Mutations at the interface between a nanobody and an MGMT family protein

Target, an MGMT family protein from Neisseriales: MVSAATIKEAVYLVVAAIPSGHVMTYGDIAAMAGWPGRARMVGQLLGSLPEDTQLPWWRVVNAGRTISRRGLTGHDDLQRLILVEEGVTFETNHKIPLRYFYRPASVG

Starting nanobody (VHH): QVQLVESGGGLVQPGGSLRLSCAASGFTDDEFIMGWYRQAPGKQRELVARFVHHIYRKYADSVKGRFTISGDNAKNTVYLQMNSLKPEDTAVYYCNAQEYDEDSGTLTPDYWGQGTQVTVSS

Modelled complex:
Amino acid sequence: MVSAATIKEAVYLVVAAIPSGHVMTYGDIAAMAGWPGRARMVGQLLGSLPEDTQLPWWRVVNAGRTISRRGLTGHDDLQRLILVEEGVTFETNHKIPLRYFYRPASVG
Amino acid sequence: QVQLVESGGGLVQPGGSLRLSCAASGFTDDEFIMGWYRQAPGKQRELVARFVHHIYRKYADSVKGRFTISGDNAKNTVYLQMNSLKPEDTAVYYCNAQEYDEDSGTLTPDYWGQGTQVTVSS
């Protein structure tokens, strides 16, 4: 089986490639990293990132097109602020419009 | 009333350093973004750096590796450490702030400080 370090590296590469002003779901990241169906694993890996990480974890959102709840600390407030700084406009229902979702180039 | 007060500008030789400060007051909540812009004579105001807590920093390409933005949440203050200063860094530096606006789903119009002059010359 592939080691935890190999899985982590693959997920980090996918996240690092998300352009500013765009987002992907946990599930899309898992599938693109080679582990379809493993969205929870992606969430666990991103949740363990150090506070000073340079990885753009704020560009990862849930399948409902909303930011994930991180408790009462206001991390979802910070994630929202960073996304709007990058040019995302939230709908009043707190969803992110589909136009901001990153789709790596489709094969022709 | 939102107020932004800059300090720390001055005259410095090429290769020198300066640290700018901006103290914010009058915000009604803590959901805001701060940053620095600059305007040289005859040029448009341009982004220098933006800061969202200690997590997110954005820099203009011309200052990457030389300038560092940081903040002190307890004082509602943002700093710009400017190292390896060059004559082309000469400008008025403006503190900027914006709040998240739930009605628009994006940031409010800008709040601006009065500006502080930075001059880099031999």
């Amino acid at each position: 089986m592939v080691s935890a370090a190999t899985i982590k590296e693959a997920v980090y590469l996918v996240v690092a490639a998300i352009p500013s002003g765009h987002v992907m779901t946990y599930g899309d990241i898992a599938a693109m990293a080679g582990w379809p169906g493993r969205a929870r694993m992606v969430g666990q890996l991103l949740g363990s990132l150090p506070e000073d990480t340079q990885l753009p974890w704020w560009r990862v959102v849930n399948a409902g097109r909303t930011i994930s709840r991180r408790g009462l600390t206001g991390h979802d407030d910070l994630q929202r602020l960073i996304l709007v700084e990058e040019g995302v406009t939230f709908e009043t229902n707190h969803k992110i419009p589909l136009r901001y979702f990153y789709r790596p180039a489709s094969v022709g | 009333q939102v107020q932004l007060v800059e300090s720390g500008g001055g005259l410095v030789q090429p290769g020198g350093s300066l640290r700018l400060s901006c103290a914010a007051s009058g915000f009604t909540d803590d959901e805001f973004i701060m940053g620095w812009y600059r305007q040289a004579p005859g040029k448009q105001r341009e982004l220098v750096a933006r800061f969202v807590h200690h997590i997110y920093r954005k820099y203009a390409d011309s200052v990457k590796g030389r300038f560092t933005i940081s903040g002190d949440n307890a004082k509602n203050t943002v700093y710009l450490q400017m190292n390896s200063l060059k004559p082309e860094d000469t400008a008025v530096y403006y503190c900027n702030a914006q709040e998240y606006d739930e009605d628009s789903g994006t940031l409010t119009p800008d709040y601006w400080g009065q500006g502080t002059q930075v001059t880099v010359s031999s």

The site centers on a helical stretch of the target from Asp77 to Glu86, where nonpolar Leu78, Leu81, Ile82 and Val84 lie among acidic residues and Arg80. Target loops add Glu51, Asp52, Trp58 and several residues between Val88 and His94. All mutations are in the binder, and numbering is sequential along each chain, without an antibody scheme. The structures and effects on binding described here are computed estimates, presumably reasonable but not measured.

(1) Tyr56Lys in CDR2 with Tyr100Lys in CDR3 gives a large predicted loss against the starting design. Tyr56 originally lies against target Trp58, Ile82, Glu85 and Glu86, and Tyr100 against target Arg80 and Val84. The mutant cannot be placed reliably on the target. Flexible, charged lysines probably replace these broad aromatic surfaces poorly, although the two effects cannot be separated.

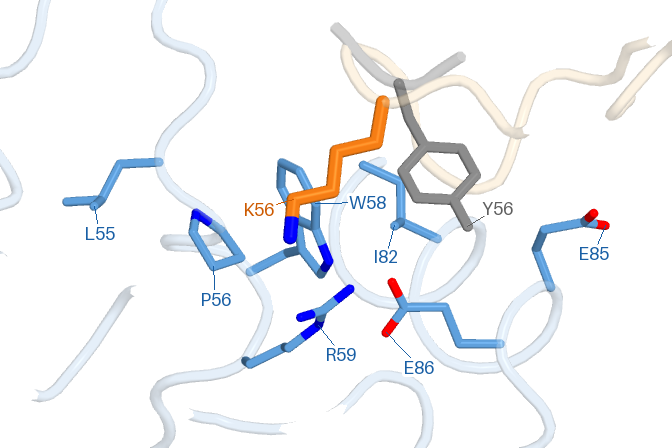
Tyr56Lys overlaid on the starting pose near target Trp58, Ile82, Glu85 and Glu86, with the old side chain gray, the new one orange and target residues blue. Dashes in these pictures mark polar contacts in a single prediction; only those that persist from model to model count as bonds in the text.

(2) The CDR1 pair Phe32His and Ile33Leu is predicted to be neutral. Either ring at position 32 only grazes target Leu81. Leu33 keeps the isoleucine's contact with target Glu85 but not with Leu81, while binder Glu31 reaches target Leu78 and eases away from the negative charge of Asp77. These changes may offset one another, and the starting design is retained.

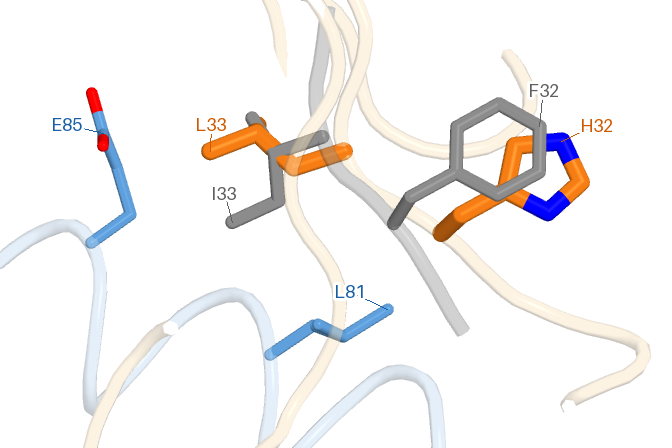
Phe32His and Ile33Leu with target Leu81 and Glu85.

(3) With Glu31Arg and Phe32Tyr, also in CDR1, the modelled interaction gets stronger. Glu31 forms a salt bridge with target Arg80 but sits against the like-charged Asp77. Arg31 reverses this arrangement, contacting target Asp77 and Leu81 while approaching the positive Arg80. Tyr32 remains peripheral. Elsewhere, binder Asp30 nears target Asp77, and binder Ile55 leaves target Trp58. A better charge match at position 31 is a plausible explanation, but neither mutation is tested alone. Both are carried forward.

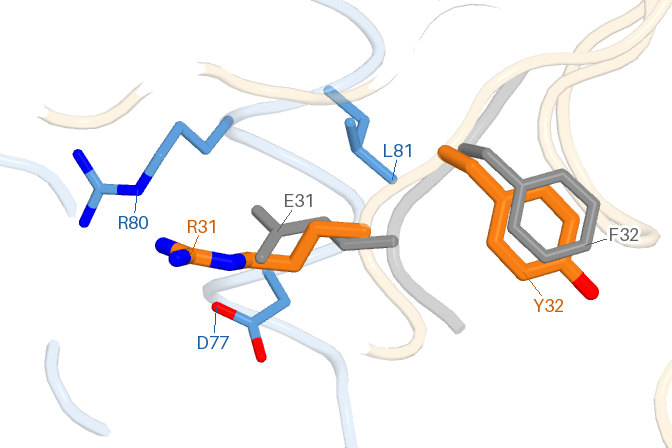
Glu31Arg and Phe32Tyr with target Asp77, Arg80 and Leu81.

(4) Ile55Thr in CDR2 brings a predicted gain over the best design so far. The isoleucine contacts target Trp57, Leu78 and Ile82, whereas the smaller, polar threonine rests against target Glu51. Binder His54 and Tyr56 gain hydrogen bonds to target Glu51 and Glu86, respectively, and binder Lys58 settles against target Glu85. Binder Arg31 loses target Leu81, and Tyr56 loses Glu85. Threonine may let the loop seat its polar groups better among these acidic residues. This mutant becomes the best design so far.

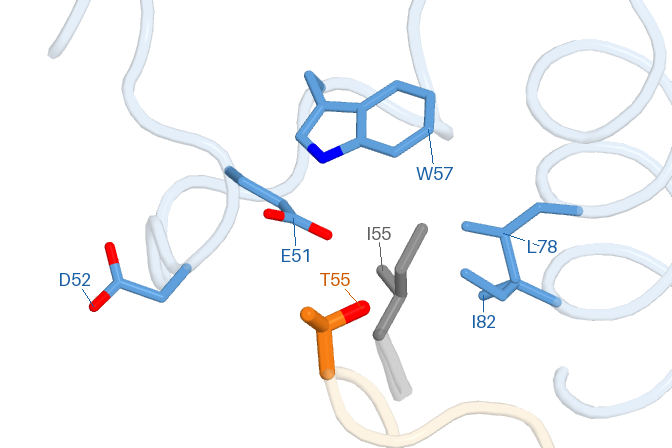
Ile55Thr with target Glu51, Asp52, Trp57, Leu78 and Ile82.

(5) Combining Val52Tyr in CDR2 with Thr106Ile in CDR3 is computed to be highly unfavorable. Val52 fits against target Leu81, Ile82 and Glu85, and Thr106 touches target Thr89. No dependable binding geometry emerges for the mutant. A tyrosine may be too bulky for the space valine fills against the helix, but the pair does not isolate that effect.

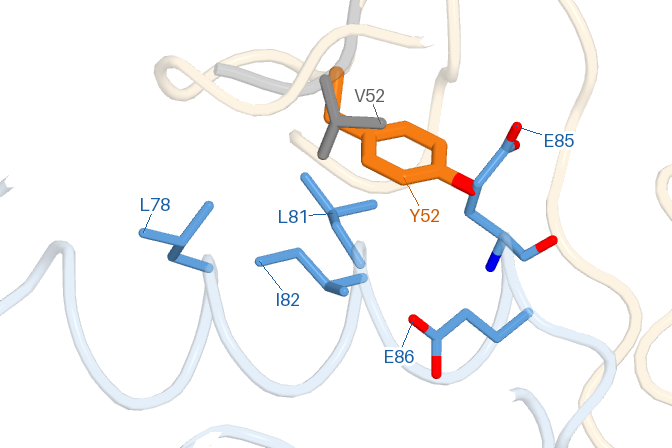
Val52Tyr overlaid on the earlier pose, near target Leu81, Ile82 and Glu85.

(6) Tyr56Leu in CDR2 makes the modelled interaction much weaker. The tyrosine spans target Trp58, Ile82 and Glu86 and hydrogen-bonds to Glu86, while leucine retains only Ile82. Binder Thr55 gains target Asp52, but binder Val52 loses target Leu81 and the hydrogen bond from binder His54 to target Glu51 disappears. Hydrophobicity alone appears insufficient here, probably because the site suits both the reach of the ring and its hydroxyl.

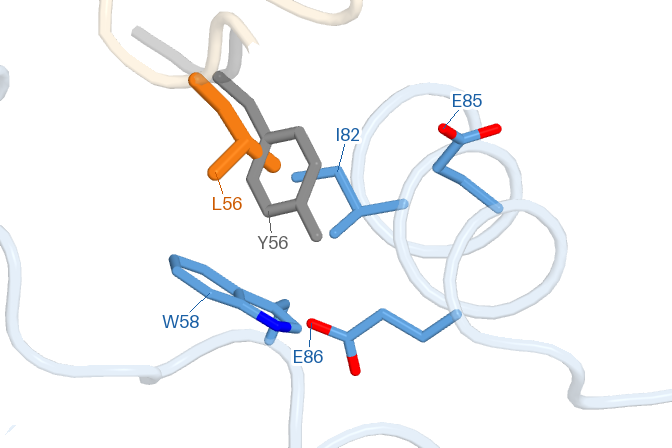
Tyr56Leu with target Trp58, Ile82, Glu85 and Glu86.

(7) Thr106Arg in CDR3 leaves the predicted interaction essentially unchanged. Both side chains lie against target Thr89, and the added positive charge finds no salt-bridge partner. The position seems to have room for a long polar residue without profiting from it, and threonine stays.

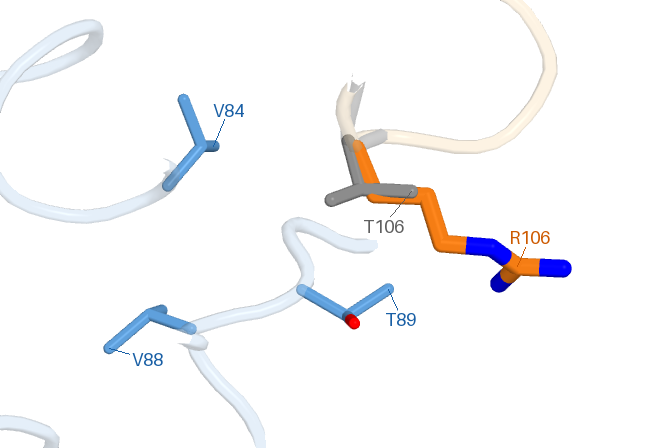
Thr106Arg with target Val84, Val88 and Thr89.

(8) At the same position, Thr106Ile is predicted to be deleterious. Contact with target Thr89 persists and binder Glu102 gains contact with target His94, so the contacts do not explain the loss. Since threonine and arginine both serve, a polar side chain may be preferred. The loss is smaller than in mutant 5, suggesting that Val52Tyr adds its own penalty there.

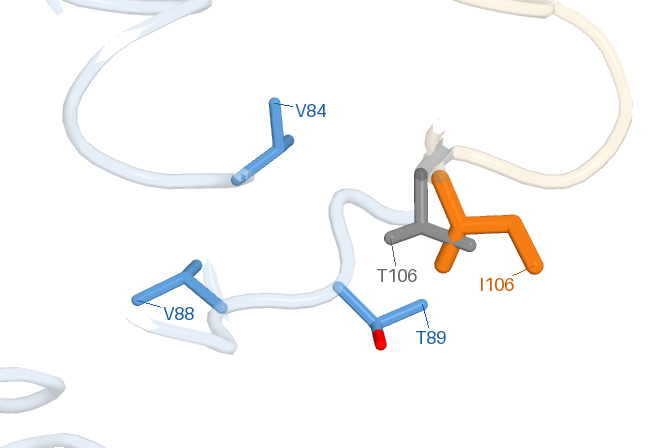
Thr106Ile with target Val84, Val88 and Thr89.

(9) Lys58Ser in CDR2 is computed to be neutral. The lysine lies along target Glu85 and forms a salt bridge with it, whereas the short serine scarcely reaches it. That bridge appears dispensable, perhaps because binder Arg50 also pairs with Glu85. The mutation is not carried forward.

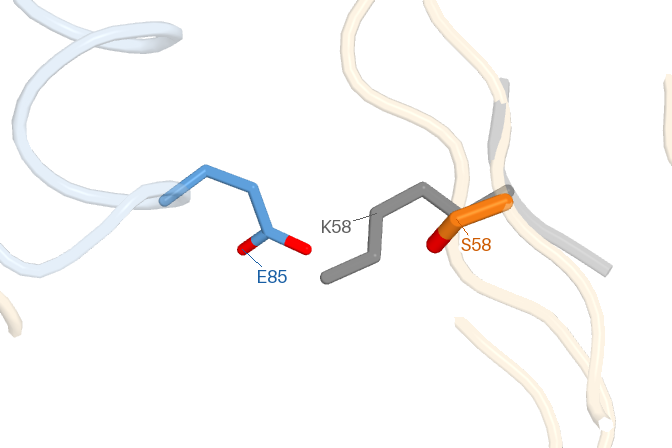
Lys58Ser with target Glu85.

(10) For Tyr56Lys in CDR2 together with Asp103Asn in CDR3, the result is a large predicted loss. The mutant's placement is too uncertain to assign new contacts. Asp103 only brushes target Thr92, while Tyr56 engages target Trp58, Ile82 and Glu86. In view of mutant 6, removal of the tyrosine is the likelier cause, even though a lysine could in principle pair with the nearby glutamates.

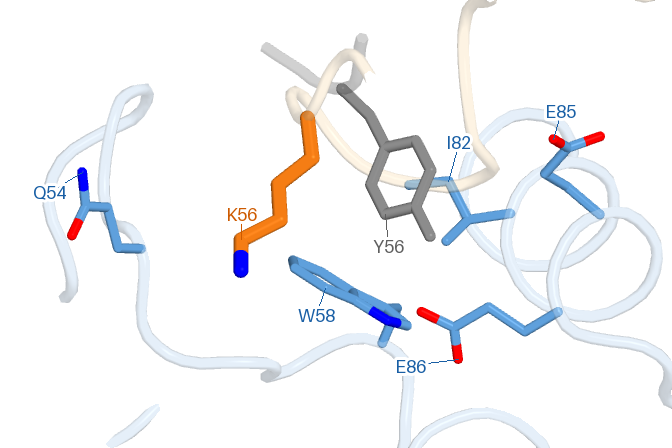
Tyr56Lys overlaid on the earlier pose, near target Trp58, Ile82, Glu85 and Glu86.

(11) When His53Tyr in CDR2 is paired with Tyr100Trp in CDR3, the modelled interaction gets far weaker. His53 ordinarily rests on target Leu78, and Tyr100 on target Arg80 and Val84. Both replacements are larger aromatics and could crowd the helix. With no trustworthy model of this complex, neither can be singled out.

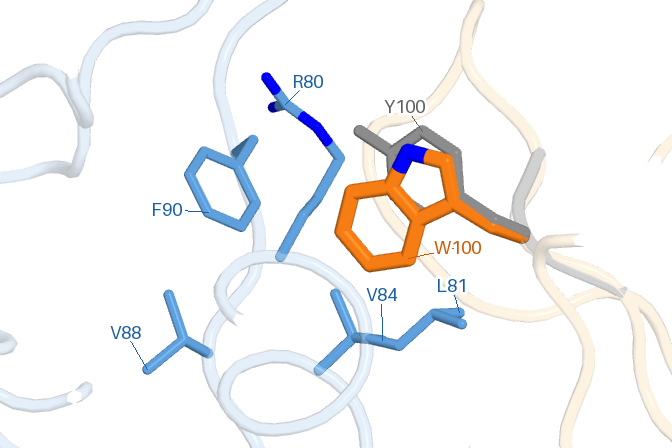
Tyr100Trp overlaid on the earlier pose, near target Arg80, Leu81, Val84 and Phe90.

(12) Arg31Leu in CDR1 is predicted to be strongly deleterious. Leucine still touches target Asp77 and adds Leu78, but offers no complementary charge. CDR2 also shifts: Thr55 gains target Trp57 and Trp58, Tyr56 gains target Glu85 as Val52 loses it, and His54 loses its hydrogen bond to target Glu51. This single mutation supports the idea that a positive charge beside target Asp77 helps position the binder, despite the nearby Arg80.

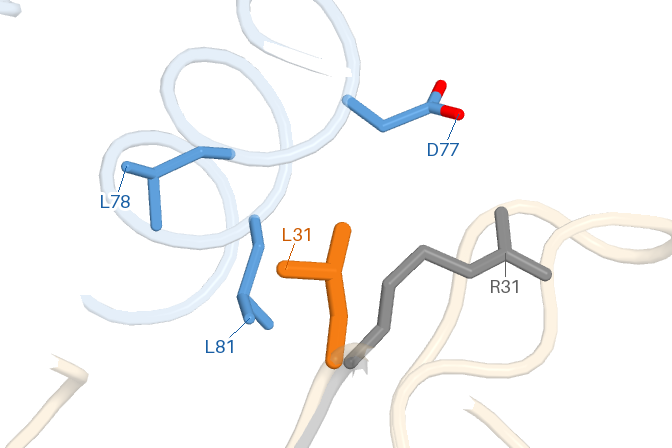
Arg31Leu with target Asp77, Leu78 and Leu81, the earlier binder overlaid on the new pose.

(13) Glu102Asp in CDR3 produces no appreciable predicted change. The side chain shortens by one methylene and keeps its charge, and both versions make only glancing contact with target His94. This fits a position at the rim of the interface. Mutant 4 remains the best design so far.

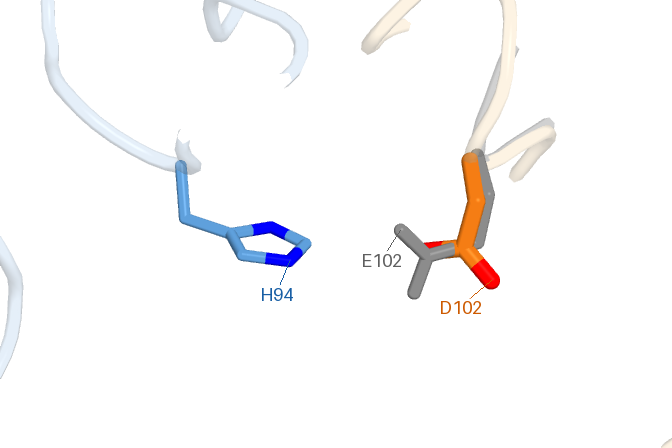
Glu102Asp with target His94.

(14) His53Phe in CDR2 and Leu107Ile in CDR3 are together computed to be very unfavorable. The original residues contact target Leu78 and Val84, respectively, and the mutant has no reliable docked arrangement. Phenylalanine removes the polar ring nitrogens of histidine, while isoleucine moves a branch closer to the backbone. Both mutants that replace His53 fare badly, which suggests that it matters, but each carries a second mutation.

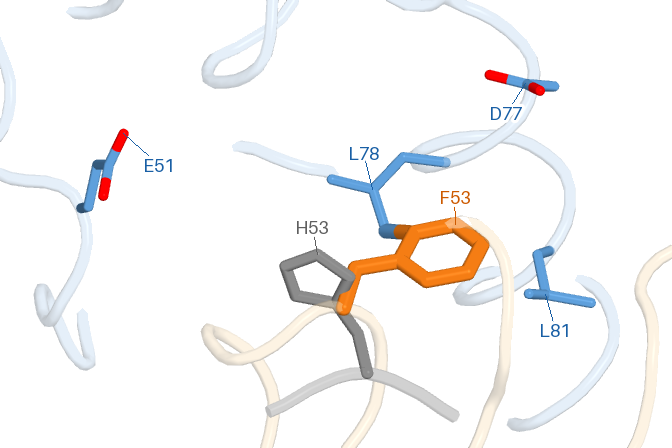
His53Phe with target Glu51, Asp77, Leu78 and Leu81.

(15) Arg31Leu in CDR1 plus Tyr100Phe in CDR3 yields a large predicted loss. Leu31 again meets target Asp77 and Leu78, and Phe100 keeps target Arg80 but trades Val84 for Leu81. Binder Thr55 gains target Trp57, Trp58 and Ile82, while binder Tyr56 loses its hydrogen bond to target Glu86. Because Arg31Leu alone is already very costly, the value of the Tyr100 hydroxyl remains unresolved.

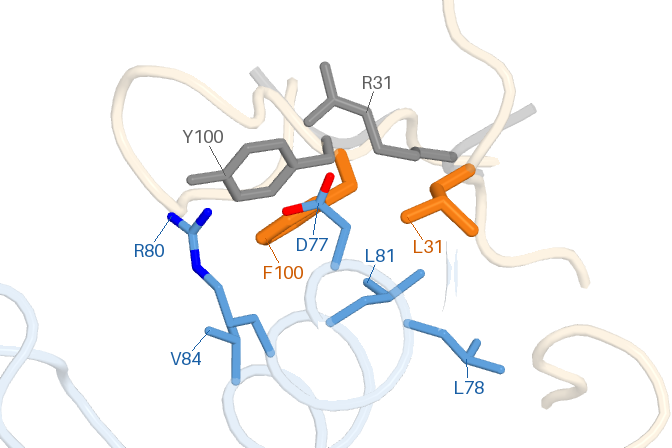
Arg31Leu and Tyr100Phe with target Asp77, Leu78, Arg80, Leu81 and Val84, the earlier binder overlaid on the new pose.

(16) With Glu102Ala and Gly105Val in CDR3, the modelled interaction becomes much weaker. Ala102 stays marginal, skimming target Asp77 and His94. Gly105 makes a main-chain hydrogen bond with the backbone of target Phe90; Val105 lacks it and instead presses against target Arg80, Phe90 and His94. Farther away, binder Arg50 loses its packing against target Glu85. The branched valine probably prevents the backbones from approaching, although a contribution from Glu102Ala cannot be excluded.

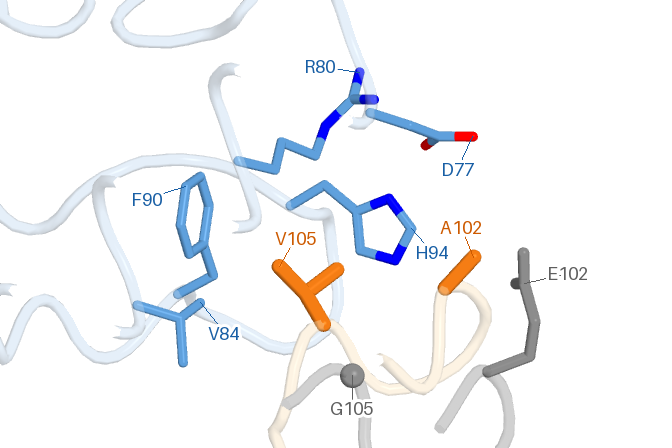
Glu102Ala and Gly105Val with target Asp77, Arg80, Phe90 and His94, the earlier binder overlaid on the new pose.

The best design overall is mutant 4, which carries Glu31Arg, Phe32Tyr and Ile55Thr. It shows a large predicted gain over the starting design, and its interface is modelled with confidence.

Final nanobody: QVQLVESGGGLVQPGGSLRLSCAASGFTDDRYIMGWYRQAPGKQRELVARFVHHTYRKYADSVKGRFTISGDNAKNTVYLQMNSLKPEDTAVYYCNAQEYDEDSGTLTPDYWGQGTQVTVSS

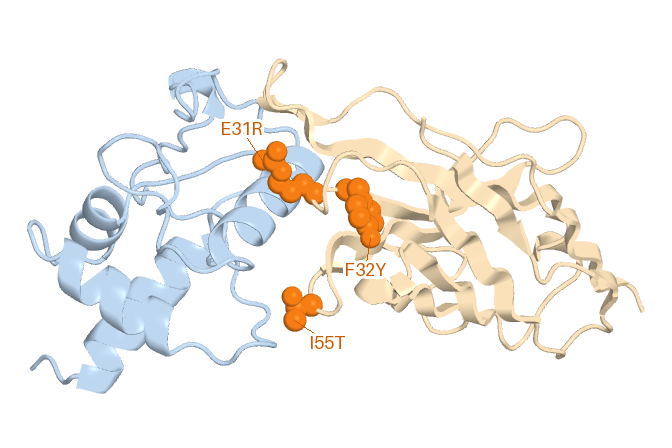
The final complex, with the target pale blue, the binder pale orange and the side chains from Glu31Arg, Phe32Tyr and Ile55Thr as orange spheres.

The predictions favor a binder that covers the nonpolar face of the target helix and meets the surrounding acidic residues with polar or positive groups. Single mutations give the clearest support to three choices: arginine at 31 beside target Asp77, a small polar threonine at 55 beside target Glu51, and tyrosine at 56, with its ring against target Trp58 and Ile82 and a hydrogen bond to Glu86.

On less direct evidence, the predictions favor keeping the binder's compact Val52, along with His53, Tyr100 and Leu107, against the helix, and glycine at 105 for backbone pairing with target Phe90. Binder Arg50 and His54 supply polar links to target Glu85 and Glu51, though neither is varied. Binder positions 32, 33, 58 and 102 tolerate some change, and 106 accepts a polar replacement.

The changes to avoid are leucine at 31, nonaromatic residues at 56, isoleucine at 106 and probably added bulk at 52 or 105. New nonpolar contacts do not by themselves bring a predicted gain at this site, particularly when hydrogen bonds are lost in exchange.